# A nanobody against a charged face of a tautomerase-like protein

The site on this 4-oxalocrotonate tautomerase-like domain-containing protein from Pseudonocardiaceae is mostly helical, with acids and arginines crowded around a few small hydrophobic side chains. A binder must cover that surface while replacing the water its charges give up. All structures and outcomes here come from computation, not measurement.

Target: MPIFEVHVVADRHPPERLDTLLRELSARYAEVLESPVERVRGFVTAHRAEHVSAGGVTGAEAPYATALVLRGRPAEQRHRLIAAFTDVLVDVLGAARGSVRVRIEQVDPDDWGIAGVPAAAARAAEIAARAGGQP

Starting nanobody: EVQLVESGGGLVQAGGSLRLSCAASGSDVEFVLTRWYRQAPGKQRELVASILKSGSTYYVDSVKGRFTISRDNAENTLYLQMNSLKPEDTAVYYCWDFVPGSPSEEYWGQGTQVTVSS

Modelled complex:
């Protein structure tokens, strides 16, 4: 179940820009993971400027994204996701590339629920295919 | 302000090809994130393809391998090459440009009709 979250400073981006951001990140996430975009969930967390710091400077723009993936995705795919998210954050938010951070978090399929069922059971064929030979 | 004009639509038999163009004009035209959308009769508008300033592309599954999005920054033109067309591809195709920091940020073309006969 692909899920991502992006942390931004509040009131720096109009709502339409944040909508565009979420849609593009979802599209790229689905493409890289070879997963239907309908499975993707994305969230924006807007922080008050006094609650954000980067390089010891409060209120500095420093977009930070996390993406949850089920364990078993090959490293090359996870690295492509980092690059894709970075490109989108830079281009859509106008952020300096050096300020962007993206973190991939791997989750055990037994610890991730889909409609009340662990992903280990609900997605077993897909998980086995990743382990069996797809990089 | 950016203005977008699509062209290249028309009637084509299944299995055929079309190349759509989207000419951008106005002050400070920039292709940061650009997309093609389509809307079939009685359906919601749907994303078809996108391309970032970096050149990274995305396609929905139904067109993957058949359609190619591209752009020519010197000519301020976005393209959609559509191959192996199916009746299900019949729709009005819209180009869309996103220019962060511009007055409207999002700009739409008027659309061009694509009709694929069986």
């Amino acid at each position: 179940m692909p899920i991502f979250e992006v942390h931004v400073v509040a009131d720096r981006h109009p709502p339409e820009r944040l909508d565009t951001l979420l849609r593009e990140l979802s599209a790229r996430y689905a493409e890289v993971l070879e997963s239907p975009v309908e499975r993707v969930r994305g969230f924006v967390t807007a922080h008050r400027a006094e609650h954000v710091s980067a390089g010891g400077v409060t209120g500095a723009e420093a977009p930070y994204a996390t993406a949850l993936v089920l364990r078993g995705r090959p490293a090359e795919q996870r690295h492509r996701l980092i690059a894709a998210f970075t490109d989108v954050l830079v281009d859509v938010l106008g952020a300096a590339r050096g300020s962007v951070r993206v973190r991939i978090e791997q989750v055990d399929p037994d610890d991730w629920g889909i409609a009340g069922v662990p992903a280990a059971a609900a997605r077993a064929a897909e998980i086995a295919a990743r382990a069996g030979g797809q990089p | 302000e950016v203005q977008l004009v699509e062209s290249g639509g028309g009637l084509v038999q299944a299995g055929g090809s079309l190349r759509l163009s989207c000419a951008a004009s106005g002050s400070d035209v920039e292709f940061v994130l650009t997309r093609w959308y389509r809307q079939a009769p009685g359906k919601q508008r749907e994303l078809v393809a996108s391309i970032l300033k970096s050149g990274s592309t995305y396609y929905v599954d139904s067109v993957k391998g058949r359609f190619t999005i591209s752009r020519d920054n010197a000519e301020n033109t976005l393209y959609l090459q559509m191959n192996s067309l199916k009746p299900e591809d019949t729709a009005v195709y819209y180009c869309w440009d996103f220019v962060p920091g511009s007055p409207s940020e999002e700009y739409w073309g008027q659309g061009t009709q694509v009709t694929v006969s069986s």

Numbering runs sequentially along each chain, with no antibody scheme. The nanobody's CDR1 meets target E24 and D91, CDR2 spans target A27, R28, E31, D87, V88 and D91, and CDR3 reaches target R17, T20 and V92. Every swap is in the binder, and each variant is built on and compared with the incumbent, the best design so far.

## Variant 1

As long as T34->S and Y58->L are both included, the binder is predicted to outbind the starting design. In CDR2, leucine lies against target A27, R28 and E31 just as tyrosine does, while CDR1 position 34 makes no lasting contact either way. Binder S54 gains a hydrogen bond to target D91, which may help, but neither swap can be credited separately. Both are carried forward.

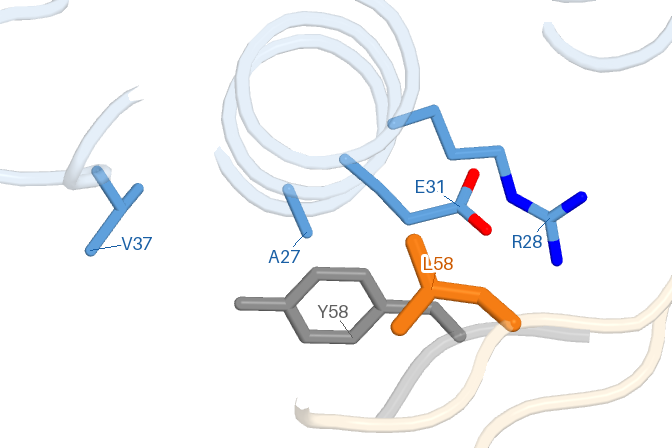
Y58->L beside target A27, R28 and E31, with the old side chain gray, the new one orange and target residues blue. Only one of the repeated predictions is pictured each time, with dashes for its possible hydrogen bonds; the description keeps to bonds found in a majority of the models.

## Variant 2

The variant with V32->T and E106->G behaves in the model as an improved binder. Threonine keeps valine's shape and its contact with target D91, and adds a hydrogen bond to that residue's backbone, a plausible source of the gain. In CDR3, E106 has no persistent partner in the incumbent, and glycine only grazes target E16, though removing an acid near it could also help. This pair is kept too.

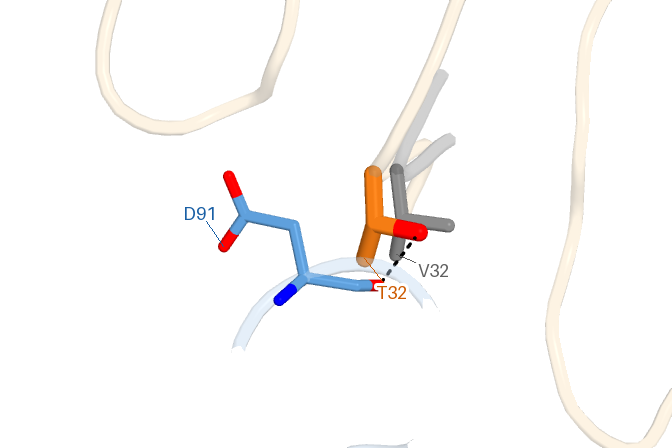
V32->T beside target D91.

## Variant 3

The binder with L58->R and G101->D is expected to bind far less avidly than the incumbent. Arginine still lies against target A27 and R28, but loses E31 and brings its positive charge close to R28. Binder S50 also loses its hydrogen bond to target E24. CDR3 position 101 only brushes target R17 before and after, so repulsion at 58 is the likelier cause.

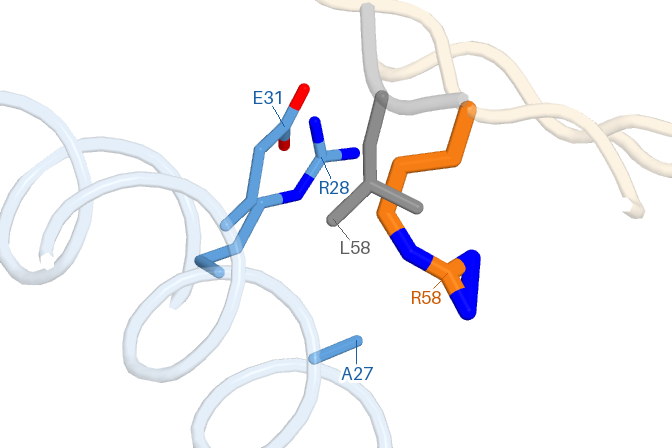
L58->R with target A27, R28 and E31.

## Variant 4

Following R35->Y, predicted binding is much weaker. R35, in CDR1, forms a salt bridge with target E24, and without it the model cannot place the nanobody reliably. Tyrosine is neutral and less flexible, so it probably leaves that carboxylate poorly compensated.

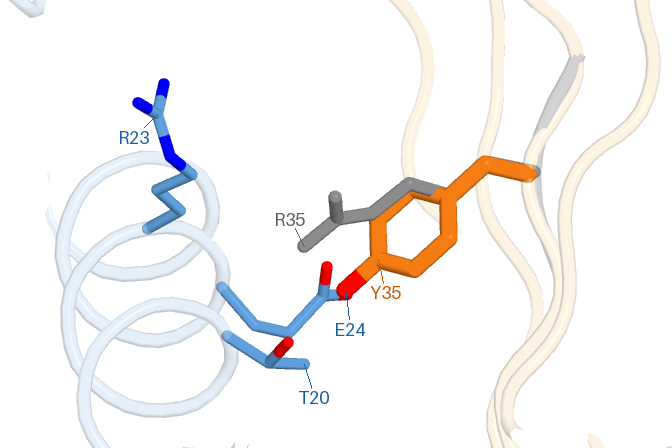
R35->Y laid onto the earlier design's pose, near target T20, R23 and E24.

## Variant 5

Together, T57->L and G101->A render the modelled binder about as sticky as the incumbent. T57, in CDR2, skims target R28 and E31, and leucine skims only R28. Alanine stays as marginal to target R17 as glycine. Both positions seem too peripheral for the added carbon to matter, and neither swap is kept.

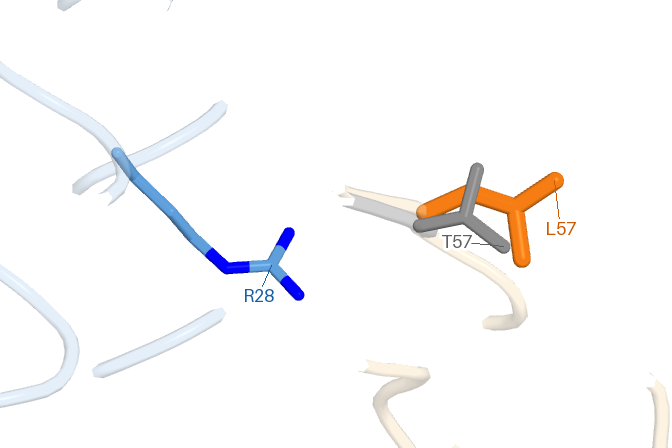
T57->L near target R28.

## Variant 6

Taken as a pair, G101->N and E105->T are predicted to bind less tightly than the incumbent. E105, in CDR3, rests against target R17 and forms a salt bridge with it, whereas the short, neutral threonine loses contact. Asparagine at 101 remains at the fringe of R17. Binder P100 gains a backbone hydrogen bond to that arginine, apparently too little to replace the ion pair.

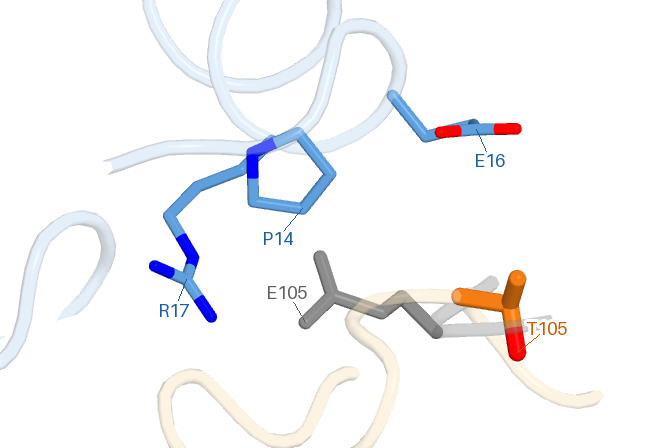
E105->T with target P14, E16 and R17.

## Variant 7

With L33->D and G101->P included, the binder is predicted to fall far short of the incumbent, and its docking becomes uncertain. L33, in CDR1, lies against target E24, so aspartate would replace a nonpolar contact with like charge. Proline could separately distort CDR3, where glycine just grazes target R17. Either could be responsible.

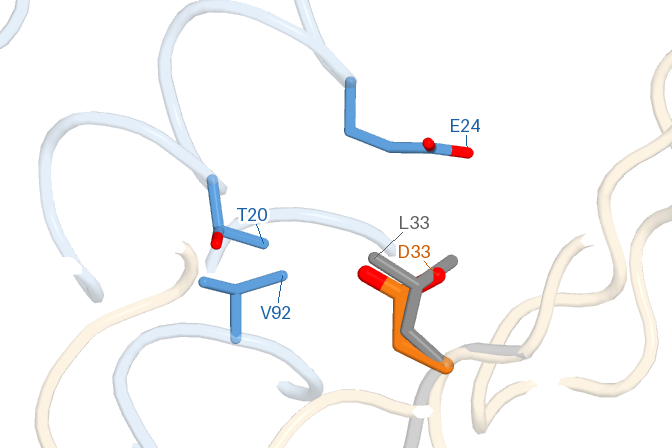
L33->D laid onto the earlier design's pose, near target T20, E24 and V92.

## Variant 8

The variant with T57->A and E105->D is computed to be roughly equivalent to the incumbent, which stays. Aspartate preserves the salt bridge to target R17, although it also presses against the like-charged E16. Alanine at 57 just reaches target R28. Binder S54 loses its backbone hydrogen bond to target D91, and binder K64 its salt bridge to target E31, at no evident net cost. Set against variant 6, this suggests that charge matters more than length at 105.

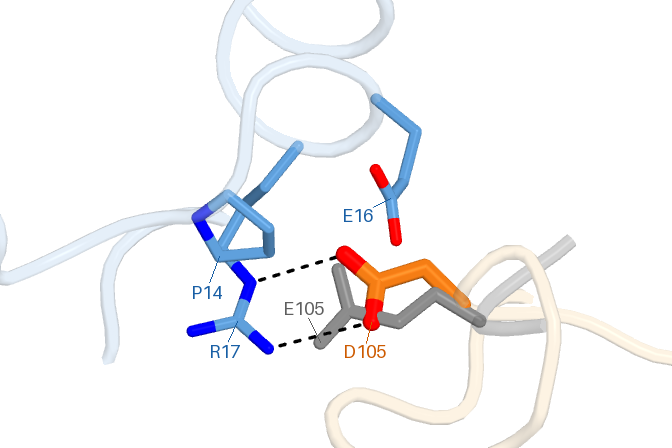
E105->D with target P14, E16 and R17.

## Variant 9

The binder with S54->D should, by prediction, bind much less avidly. This CDR2 serine makes a backbone hydrogen bond to target D91. Aspartate loses it and sits close to the carboxylates of target D87 and D91. It does find a salt bridge with target R97, but repulsion from the acids appears to dominate.

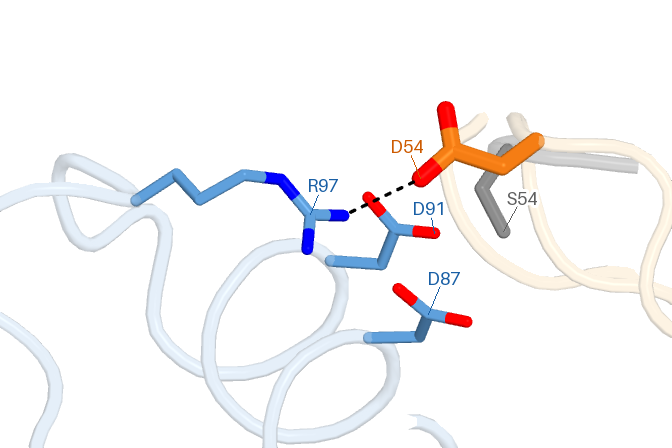
S54->D among target D87, D91 and R97.

## Variant 10

Following S56->W and F98->D, the modelled binder binds more weakly. In CDR2, S56 hydrogen-bonds to target R28 through backbone and side chain; tryptophan instead spreads over target R28, E31, A84 and D87, hydrogen-bonding to D87. In CDR3, F98 covers target R17, T20 and V92, and aspartate trades that for a salt bridge to R17.

The whole nanobody shifts. Binder R35 exchanges its salt bridge with target E24 for a hydrogen bond to T20, binder L52 replaces L33 against E24, and the backbone of binder T57 bonds to target R28 as binder S50 lets go. The new contacts seem not to repay the old ones.

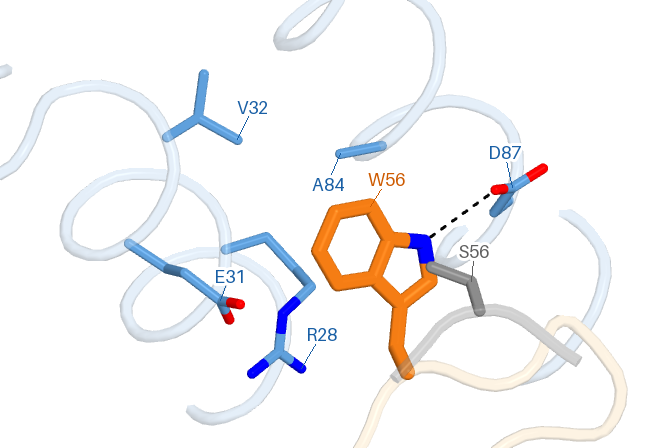
S56->W with target R28, E31, A84 and D87.

## Variant 11

Combining T32->V and S54->Y renders the binder far less sticky in the prediction. Both swaps act on target D91. Valine lacks threonine's hydroxyl, loses the hydrogen bond to the D91 backbone and hardly reaches the residue. Tyrosine leans on D91 but gives up the backbone hydrogen bond that serine makes. Polar contact here seems hard to replace with bulk, though the cost cannot be divided between the swaps.

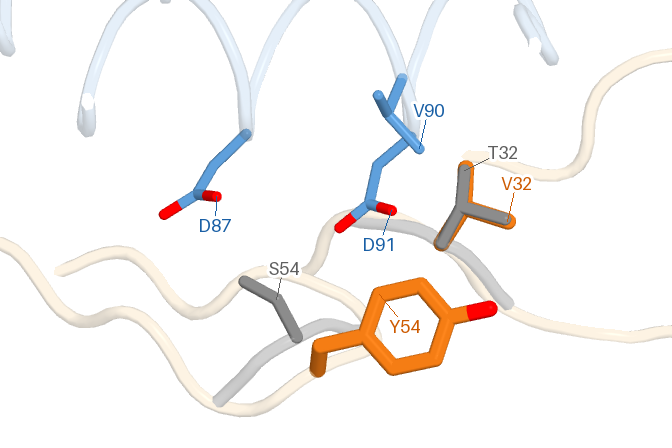
S54->Y and T32->V near target D87, V90 and D91.

## Variant 12

Taken alone, G106->D may well leave predicted binding as tight as the incumbent's. Glycine just brushes target E16, and aspartate has no stable partner. The swap is not kept, but this tolerance of an acid hints that the gain in variant 2 owes more to T32 than to removing a charge at 106.

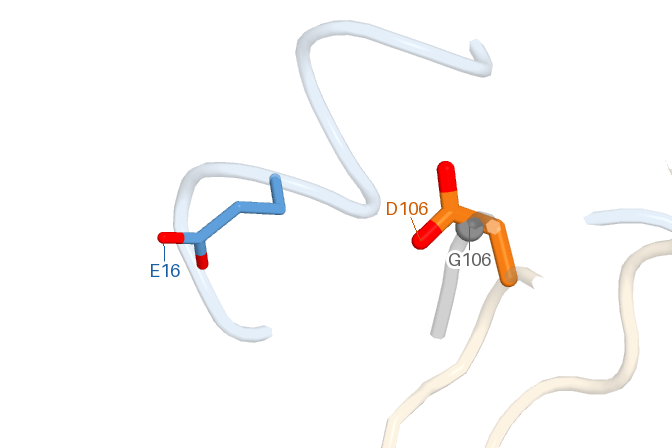
G106->D near target E16.

## Variant 13

With T57->S and P100->Y included, the binder is expected to track the incumbent closely. P100, in CDR3, lightly touches target R17 and D91. Tyrosine reaches further, lying against target R17, L93 and G94 and hydrogen-bonding to the L93 backbone. Binder F98 loses its contact with R17, however, so gain and loss may cancel. Serine at 57 remains peripheral to target R28, and neither swap is kept.

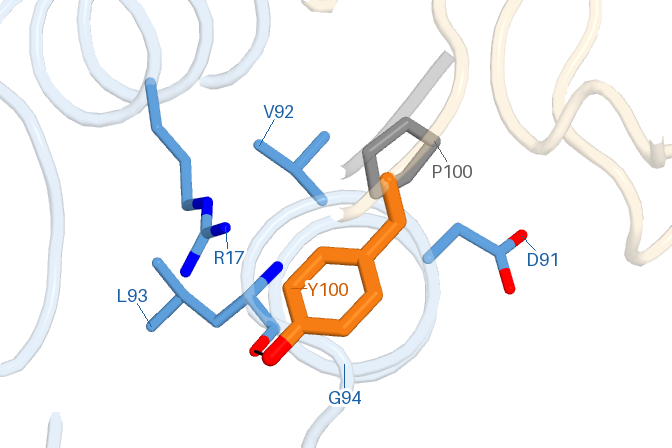
P100->Y with target R17, L93 and G94.

## Variant 14

Variant F98->D behaves in the model as a severely compromised binder, with no dependable placement on the target. The phenyl ring covers target T20, V92 and part of R17, and a small carboxylate is poorly suited to that partly nonpolar patch. The same swap costs less in variant 10, which suggests that W56 partly compensates there by supporting a shifted pose.

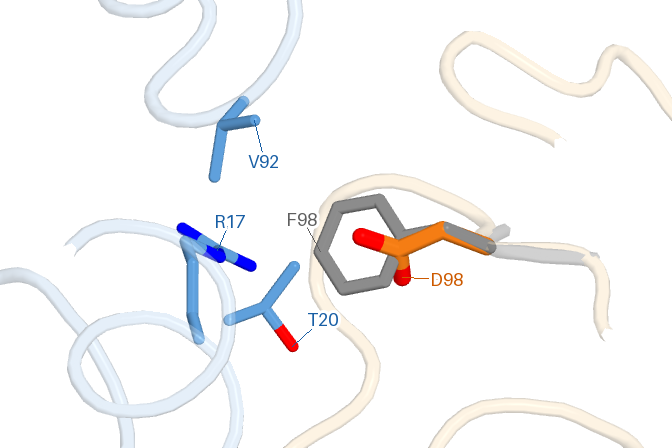
F98->D laid onto the earlier design's pose, near target R17, T20 and V92.

## Variant 15

The binder with R35->N and S104->N is predicted to bind far less avidly, and the model settles on no clear binding mode. Asparagine at 35 has neither the reach nor the charge for the salt bridge to target E24. S104, in CDR3, only skims target E16. Since R35->Y alone has a similar effect, losing the arginine is probably explanation enough.

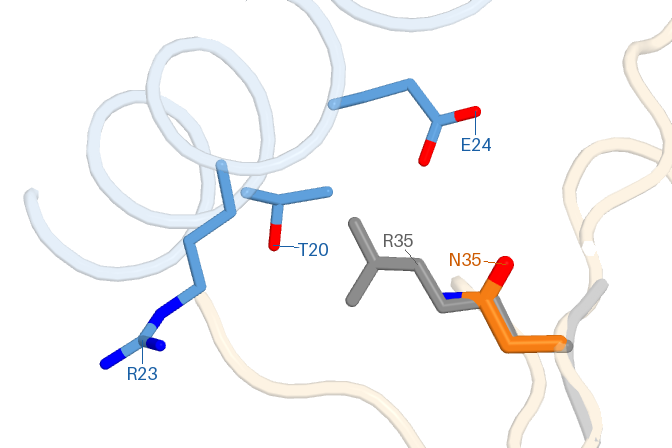
R35->N laid onto the earlier design's pose, near target T20, R23 and E24.

## Variant 16

Following L58->Y, the binder is computed to bind more strongly, and this variant becomes the incumbent. The restored tyrosine rests only on target A27, whereas leucine also meets R28 and E31, so local contacts do not explain the gain. Elsewhere, binder S54 acquires a hydrogen bond to target D87 and binder E105 settles against target E16, perhaps reflecting better overall seating. In hindsight, T34->S may be the useful half of variant 1, although it is never tested alone.

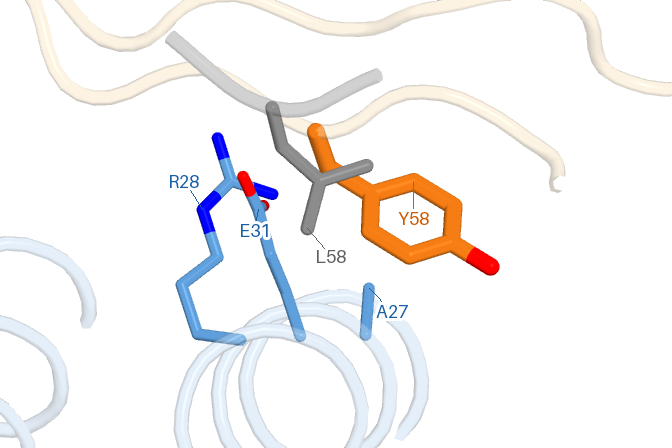
L58->Y with target A27, R28 and E31.

## Variant 17

Together, S50->V and K53->R render the modelled binder much less sticky, leaving its position on the target unresolved. Both lie in CDR2. The S50 hydroxyl hydrogen-bonds to target E24 and R28, which valine's side chain cannot do. K53 bonds to target D91 through its backbone, which arginine could in principle preserve. That makes valine the stronger suspect.

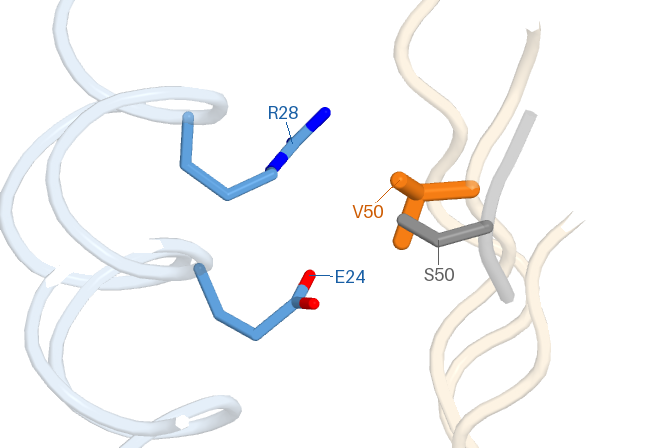
S50->V laid out beside target E24 and R28.

## Variant 18

Taken as a pair, S54->T and E105->L are expected to bind far less tightly than the incumbent. Threonine keeps the backbone hydrogen bond to target D91 and still touches D87, but loses serine's hydrogen bond to that acid. Leucine stays against target E16 and R17, giving up P14 and the R17 salt bridge. As in variant 6, binder P100 gains a backbone hydrogen bond to R17 without rescuing the design. Both polar losses may contribute.

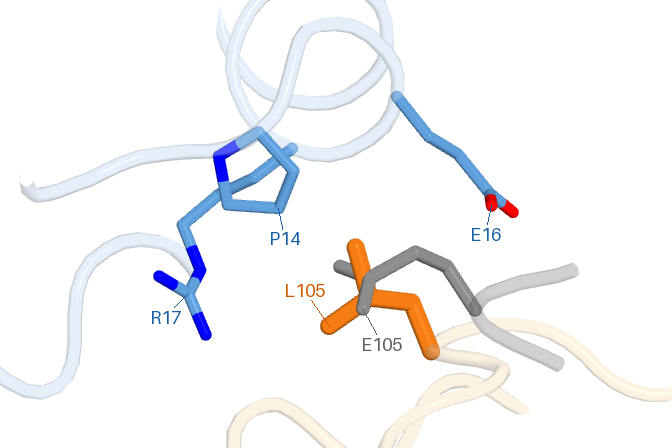
E105->L with target P14, E16 and R17.

## What this target wants from a binder

The best design is variant 16, which differs from the start by V32->T, T34->S and E106->G. Its interface is modelled with confidence, and its predicted binding is far better than that of the starting nanobody.

Final nanobody: EVQLVESGGGLVQAGGSLRLSCAASGSDVEFTLSRWYRQAPGKQRELVASILKSGSTYYVDSVKGRFTISRDNAENTLYLQMNSLKPEDTAVYYCWDFVPGSPSEGYWGQGTQVTVSS

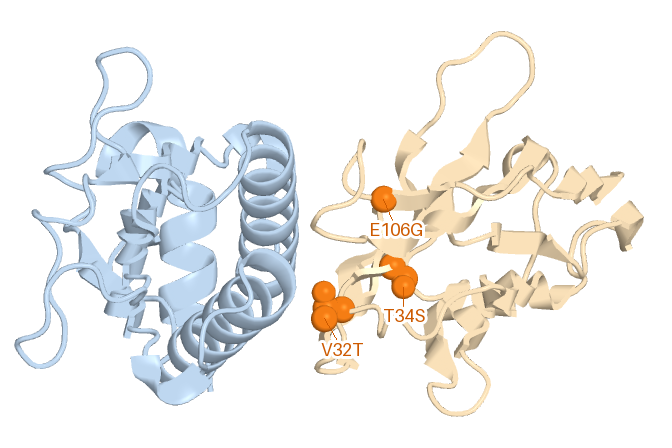
The final complex, with the target pale blue, the binder pale orange and side chains that differ from the start as orange spheres.

The predictions favor arginine at binder position 35 to pair with target E24, and phenylalanine at 98 over target R17, T20 and V92. Single swaps support both. They also favor an acid at 105, glutamate or aspartate, facing target R17, though that evidence comes from paired swaps.

Small hydroxyl side chains suit the polar center: binder S54 against target D87 and D91, T32 against the D91 backbone and, less firmly established, S50 and S56 around target R28. Binder L33 lies against target E24, and tyrosine is preferred to leucine at 58, over target A27. Binder L52 bridges target R28, D87, V88 and D91 but is never varied. Positions 57, 100 and 106 appear tolerant, as does 101 of alanine, with no predicted gain.

The predictions disfavor an acid at 54 or 98, and probably an acid at 33 or arginine at 58. A new salt bridge or a broader contact is no guarantee of improvement on this face, where the best modelled binder keeps its ion pairs, its aromatic cover and its small hydrogen-bonding residues together.